A tryptophan near the C-terminus marks this site on the target, the hydrogenase maturation factor HypA from Akkermansia. It sits on a β-strand that runs beside a helix, and a 63-residue minibinder is modelled against both. All structures and binding outcomes here are computed, not measured.

Target: MHEAGIIAGALDMARDMALRGGGSRITRLVLRIGSLSSVVPESLRFAFAALAPGTIAEGAELDIDYIEAECHCTACNAPFPFSGNGYLCPRCGEASLTLVKGRELDLKTLEWI

Starting binder: MNRAFISEDRKYALVLFEDGTYAVLLLVDGKITEILDPSYEVIDGRAYVYDKDGNFMFSVSLN

Structure prediction before any mutation:
């Protein structure tokens, strides 16, 4: 399951950082999740609830930083939202295939004691 | 509490310890491979991290 792999990887990284930083308990994790990642936040919360017990992150808060996809318009030298069926710049009509954000699937922030 | 902020390219982390000290980590496949000797400054809630020669390395939001 894609979501379980994401959570397992985040927990492994978080544990390594917390333990090497002299801590014993993770209190909060923040994940960056892009709107084009195919990952539903609810599914991540389910995976976290299944994988966190028995680990250094048991009882930790999981927050999700949900990131709306954006493209870059070269003609306008500016970002525009990826929306609907298109990657057409709403200012000039030029197509853009340059995605500048929206595919995030990673650990953003970790807190521990 | 202690906090770590991972860069968007997943290559670095800025660690801010409860006692006010800090560290910057080099990550490879999510694993800590090196502890770096950097400086940083915070502008509008974002930390900008520089190596010992003053070259920009990465930035992270502290929010």
């Amino acid at each position: 399951m894609h979501e379980a792999g994401i959570i397992a990887g985040a927990l492994d990284m978080a544990r390594d950082m917390a333990l090497r930083g002299g801590g014993s308990r993770i209190t909060r994790l923040v994940l960056r999740i892009g709107s084009l990642s195919s990952v539903v936040p609810e599914s991540l919360r389910f995976a976290f609830a299944a994988l966190a017990p028995g680990t250094i992150a048991e009882g930790a808060e999981l927050d999700i930083d949900y990131i709306e996809a954006e493209c870059h318009c070269t003609a306008c030298n500016a970002p525009f939202p990826f929306s609907g069926n298109g990657y057409l710049c709403p200012r000039c009509g030029e197509a853009s295939l340059t995605l500048v954000k929206g595919r995030e699937l990673d650990l953003k922030t970790l807190e521990w004691i | 509490m202690n906090r770590a902020f991972i860069s968007e390219d997943r290559k670095y982390a800025l660690v801010l310890f409860e006692d006010g000290t800090y560290a910057v980590l080099l990550l490879v496949d999510g694993k800590i491979t090196e502890i770096l000797d950097p400086s940083y400054e915070v502008i509008d809630g974002r930390a900008y991290v520089y190596d010992k020669d003053g070259n920009f390395m990465f930035s992270v939001s502290l929010n």

The binder's first strand pairs with the target's through backbone hydrogen bonds to K108, L110 and that tryptophan, W112. Side chains from its next three strands face the target helix, from M13 to G21. Each variant is built on and compared with the baseline, the best design so far.

## Variant 1: I32→L

Binder I32, on strand 4, lies against target D16, M17 and R20. Per the model, I32→L probably leaves recognition of the target intact, and the baseline stays. Leucine keeps those contacts and the backbone hydrogen bond to R20, suggesting that either aliphatic shape fits.

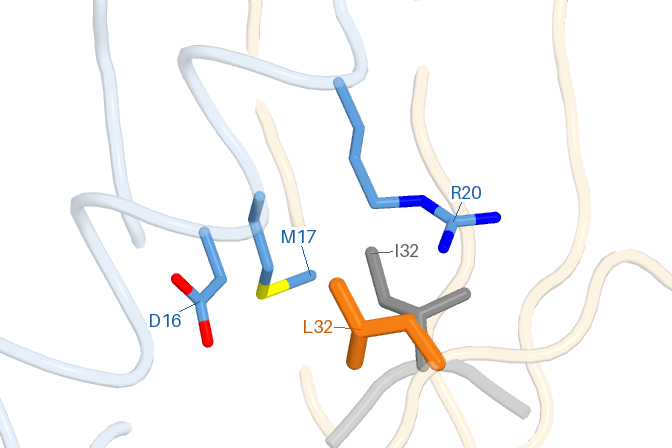
I32→L beside target D16, M17 and R20, with the old side chain gray, the new one orange and target residues blue. Here and below, any dashes link polar atoms that lie close in one sampled model; the text goes by what most predictions agree on, which may be fewer bonds.

## Variant 2: A4→I

Binder A4, on strand 1, pairs with the backbone of target L110 and touches W112. The predicted effect of A4→I on binding is a large reduction. No reliable pose emerges, so any explanation is tentative: a side chain branched next to the backbone may crowd the paired strands.

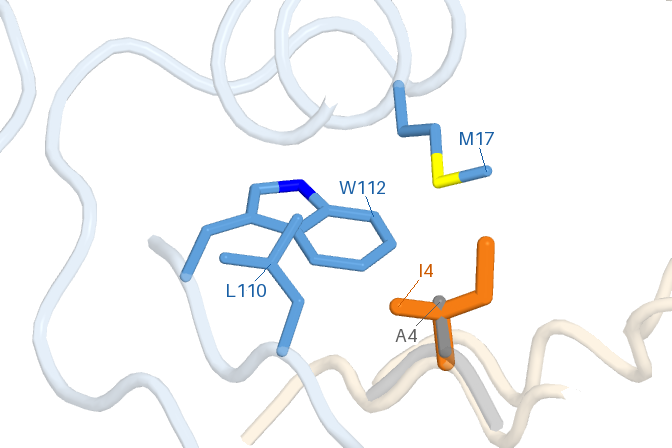
A4→I with target M17, L110 and W112.

## Variant 3: E8→D

E8→D shortens a binder loop residue that rests against target R32. Predicted affinity is maintained, and the baseline keeps E8. Aspartate forms a salt bridge with that arginine, but binder I6 and S7 lose their backbone hydrogen bonds to it and binder R10 brings a like charge close. These changes may cancel.

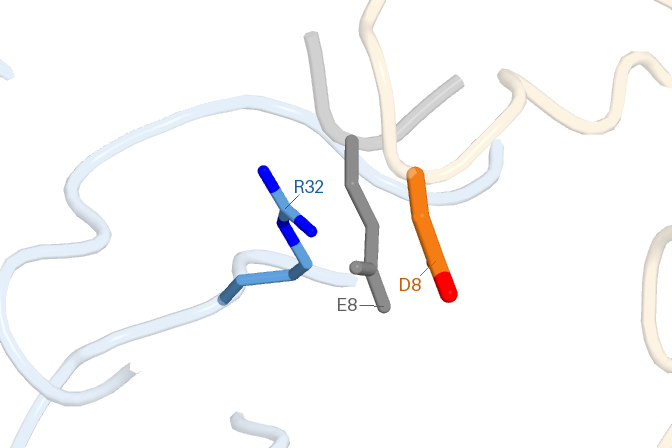
E8→D with target R32.

## Variant 4: A4→E and G30→L

Binder A4 lies against target W112, while G30, in a binder loop, grazes target M13. Following A4→E and G30→L, the binder is expected to bind far more weakly. It cannot be placed with confidence. Burying a charge at position 4 is a plausible cause, though the leucine may contribute.

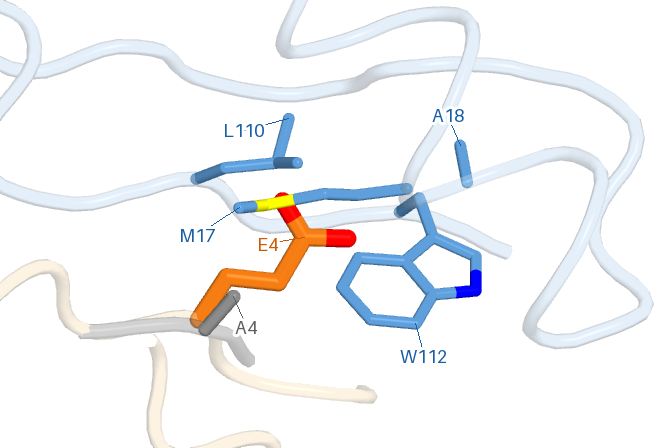
A4→E, laid onto the earlier design's pose, with target M17, A18, L110 and W112.

## Variant 5: L25→W and I32→R

Binder L25, on strand 3, makes no lasting target contact, while I32 meets target D16, M17 and R20. Per the model, L25→W with I32→R probably enhances recognition greatly, and both enter the baseline.

The tryptophan covers target M17, R20 and G21, where glycine's lack of a side chain likely leaves room for a broad ring. The arginine forms a salt bridge with target D16 and stays against R20, but gives up M17. This comparison alone cannot divide the credit.

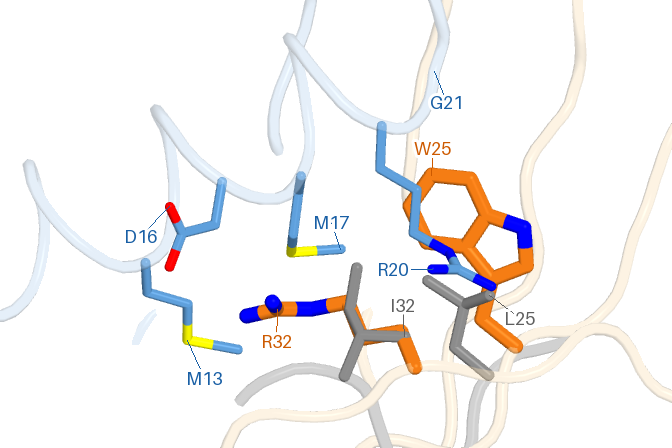
L25→W and I32→R with target M13, D16, M17, R20 and G21.

## Variant 6: E8→D

In the new baseline, binder E8 only brushes target R32 and D106. The computed effect of E8→D on binding is neutral, so it is not carried forward. The salt bridge to target R32 appears again, perhaps offset by the nearby charge of binder R10 and a lost backbone hydrogen bond from binder I6.

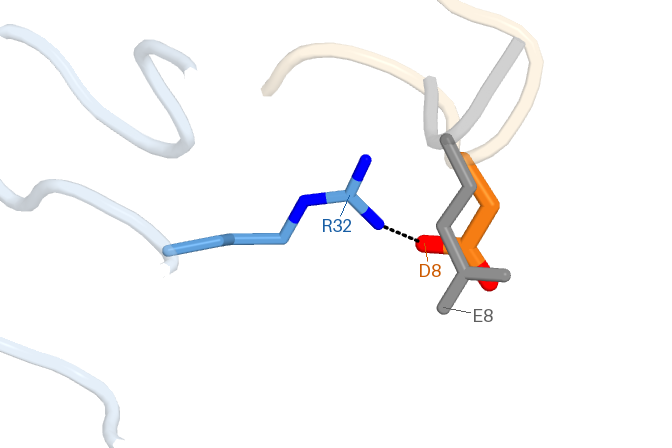
E8→D beside target R32.

## Variant 7: W25→S

W25→S removes the binder ring that covers target M17, R20 and G21. Predicted affinity worsens, and W25 stays. Serine has no steady hold on the target, which supports the idea that position 25 needs enough bulk to reach the helix.

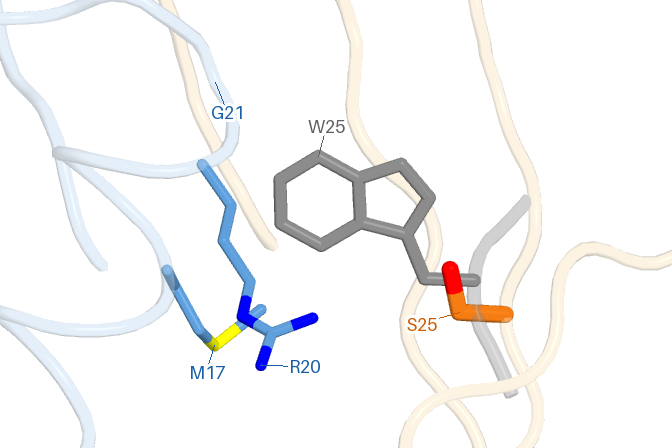
W25→S with target M17, R20 and G21.

## Variant 8: N2→F

Binder N2, on strand 1, lies against target W112 and hydrogen bonds to its backbone through both main chain and side chain. Following N2→F, modelled binding is far weaker. There is no dependable pose to inspect. Phenylalanine cannot make the side-chain hydrogen bond, which may be what fastens this end of the strand pair.

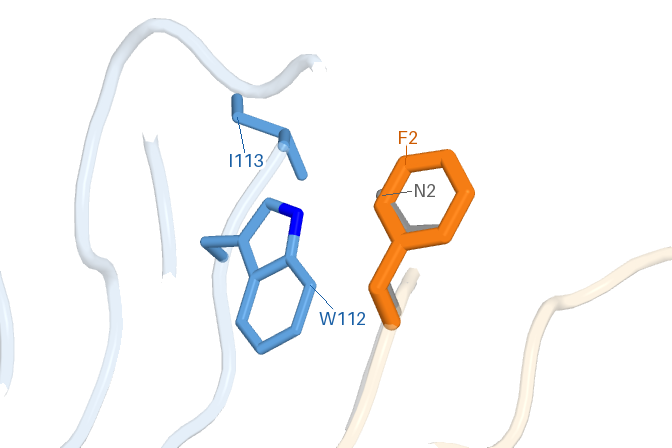
N2→F with target W112 and I113.

## Variant 9: V15→A and F17→N

On binder strand 2, V15 touches target W112 and F17 covers target G21. Per the model, V15→A with F17→N probably impairs recognition severely. Alanine loses the contact, and asparagine only skims W112. The likely cost is lost nonpolar cover across the target's strand and helix, though neither substitution is isolated.

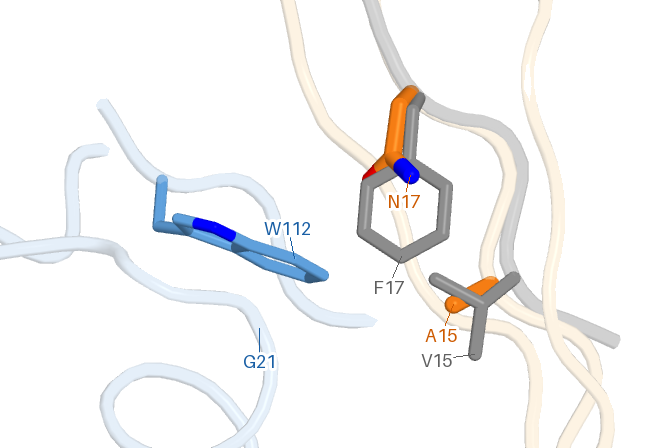
V15→A and F17→N with target G21 and W112.

## Variant 10: A4→I and S61→Q

Binder A4 meets target L110 and W112, whereas S61, on strand 7, has no regular target partner. The predicted effect of A4→I with S61→Q is a reduction in binding.

Isoleucine keeps the backbone pairing and touches target M17, L110 and W112, while glutamine stays out of contact. Binder I6, however, loses target M13 and its hydrogen bond to target R32. The branched side chain may gain its contacts by unsettling the rest of the strand.

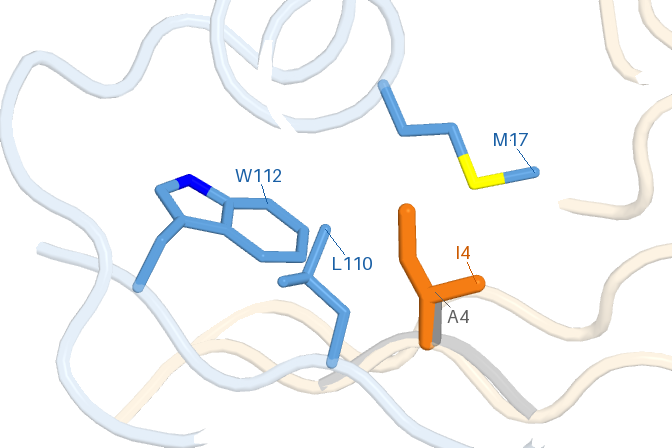
A4→I beside target M17, L110 and W112.

## Variant 11: R32→P and T33→E

R32→P and T33→E alter binder strand 4, where R32 engages target D16 and R20, and T33 grazes R20. Predicted affinity is maintained, and neither is adopted. Proline still touches target R20, but the salt bridge and backbone hydrogen bond are gone, and glutamate finds no steady partner. Those polar bonds therefore seem to add little.

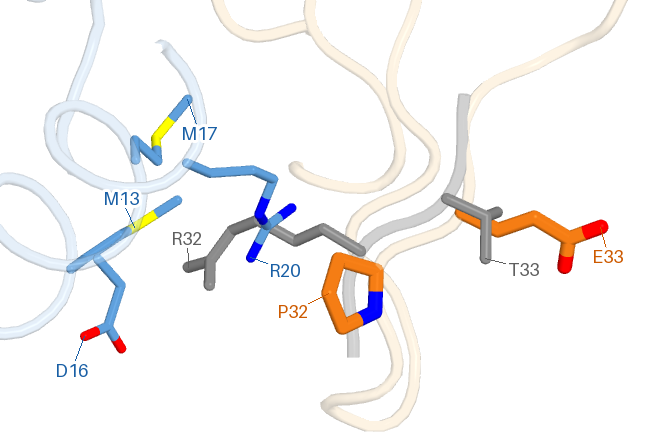
R32→P and T33→E with target M13, D16, M17 and R20.

## Variant 12: M1→H and N63→D

At the binder's two ends, M1 rests on target E111 and N63 brushes target K108. Following M1→H and N63→D, the binder is expected to bind about as strongly as before, leaving the baseline unchanged. Histidine shifts to target T27 and I113, and aspartate makes no lasting contact. Both termini appear tolerant.

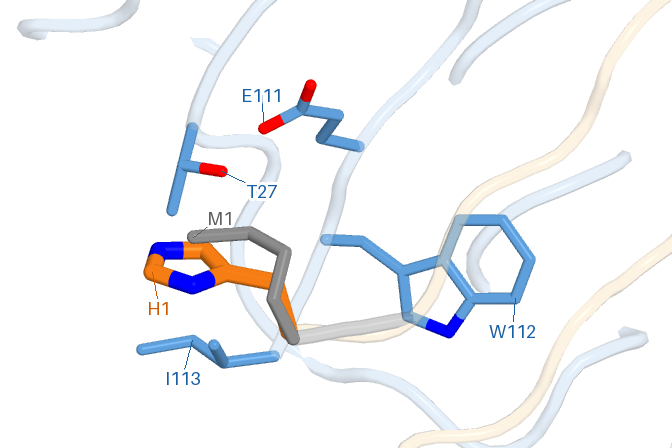
M1→H with target T27, E111, W112 and I113.

## Variant 13: F5→Q

Binder F5, on strand 1, lies against target T109. Per the model, F5→Q probably leaves recognition intact, and the baseline keeps F5. Glutamine preserves the contact and adds a hydrogen bond to the threonine, so an aromatic ring seems optional opposite this small polar residue.

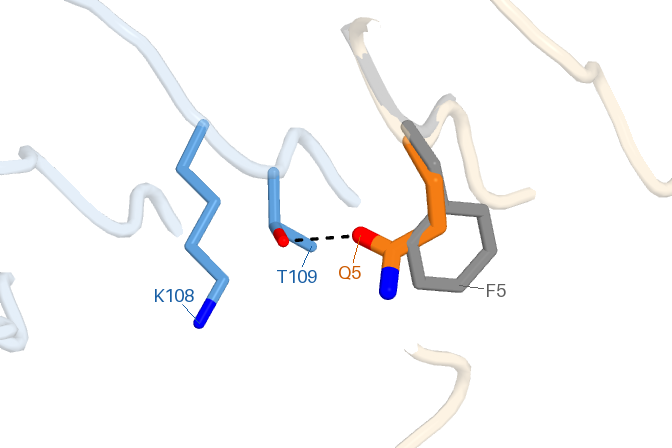
F5→Q with target K108 and T109.

## Variant 14: A4→L and I6→V

Binder A4 touches target W112, and I6, further along strand 1, reaches target M13, M17, L107 and K108. The computed effect of A4→L with I6→V on binding is neutral, and the baseline stands.

Valine lets go of both methionines, leucine picks up M17, and the backbone pairing holds. The smaller residue may compensate for the larger, or leucine may fit position 4 better than isoleucine because it branches farther from the backbone.

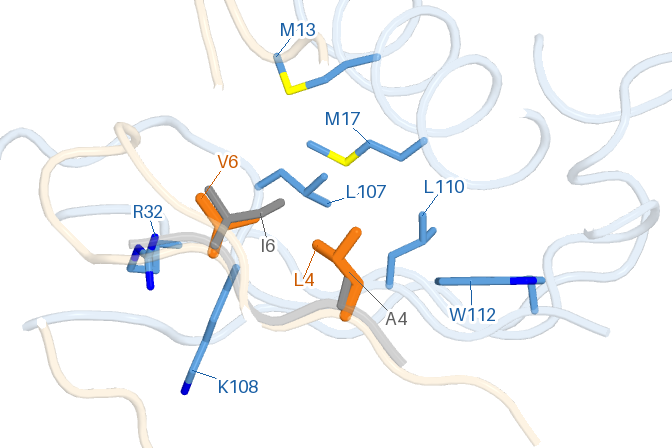
A4→L and I6→V with target M13, M17, R32, L107, K108, L110 and W112.

## Variant 15: R3→Y and F5→D

R3→Y and F5→D replace the binder strand 1 residues facing target E111 and T109, respectively. Predicted affinity worsens. Tyrosine still touches E111, while aspartate hydrogen bonds to T109 without packing against it. Removing a positive charge and adding a negative one near the target glutamate may be unfavorable, but either substitution could be responsible.

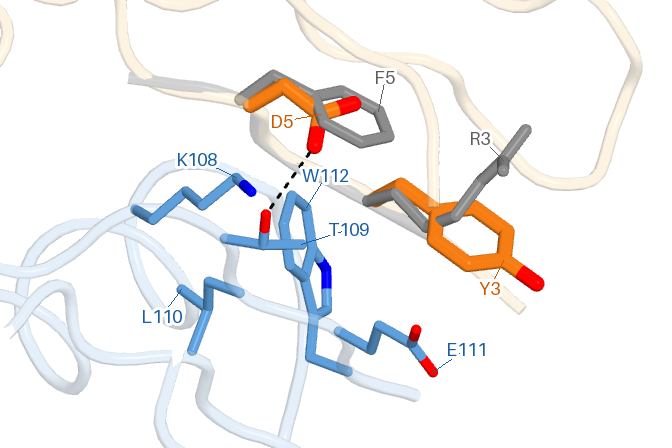
R3→Y and F5→D with target K108, T109, L110, E111 and W112.

## Variant 16: F17→S and L27→W

Binder F17 covers target G21, and L27, on strand 3, lightly touches target M13 and M17. Following F17→S and L27→W, modelled binding is weaker. Tryptophan settles against both methionines, while serine loses touch with the target. Losing the phenylalanine is a plausible cause, consistent with variant 9, although it is never replaced alone.

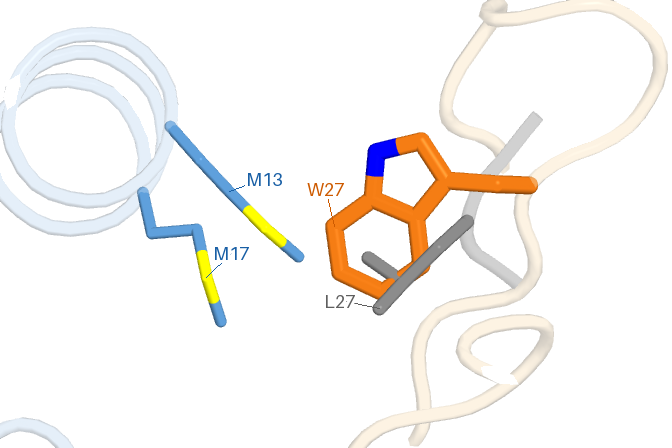
L27→W with target M13 and M17.

## Variant 17: R32→I

Binder R32 forms a salt bridge with target D16 and lies against R20. Per the model, R32→I probably enhances recognition, and this variant becomes the baseline. Isoleucine gives up the salt bridge, regains target M17 and keeps the contacts with R20. With binder W25 also on M17, nonpolar packing may be worth more than an exposed charge pair.

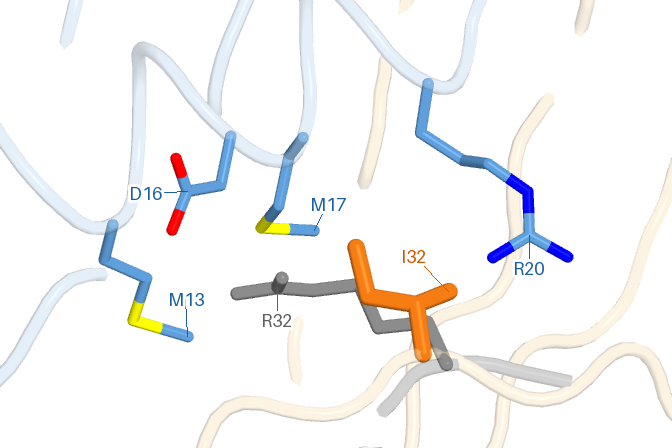
R32→I with target M13, D16, M17 and R20.

## The best design and what the target wants

Variant 17 ranks highest, far above the start, with a confidently predicted interface. Because position 32 is back to isoleucine, L25→W is the only net substitution and accounts for the predicted gain.

Final binder: MNRAFISEDRKYALVLFEDGTYAVWLLVDGKITEILDPSYEVIDGRAYVYDKDGNFMFSVSLN

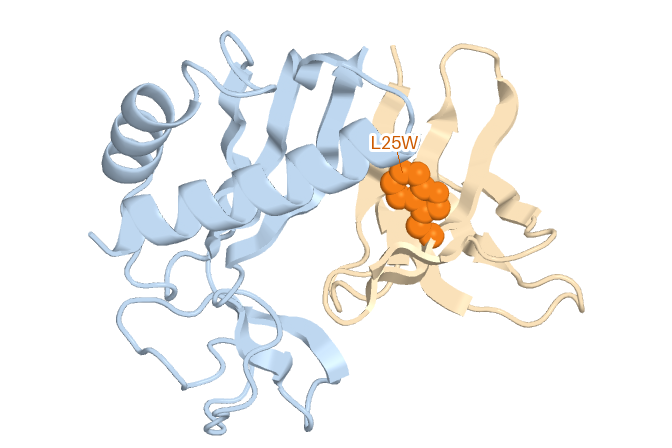
The whole final complex, with the target pale blue, the binder pale orange and the L25→W side chain as orange spheres.

The predictions favor a binder strand whose positions 2, 4 and 6 pair with the backbone of target W112, L110 and K108. They favor asparagine at 2, with its extra hydrogen bond, and alanine at 4 with isoleucine at 6, although leucine and valine together do about as well. Binder R10 adds a salt bridge to target D106, whose value is untested.

Over the target's helix and W112, the predictions favor a broad nonpolar surface. Its best-supported part is binder W25 across target M17, R20 and G21, accompanied by binder V15, F17 and an aliphatic residue at 32. The binder's termini tolerate change, as do position 8 with aspartate and position 5 with glutamine, and added salt bridges show no clear benefit.

The binder changes to avoid, per the model, are phenylalanine at 2, isoleucine at 4 and a small side chain at 25. Paired substitutions also argue, less directly, against a charge at 4, against stripping nonpolar bulk from 15 and 17, and against making positions 3 and 5 more negative near target E111.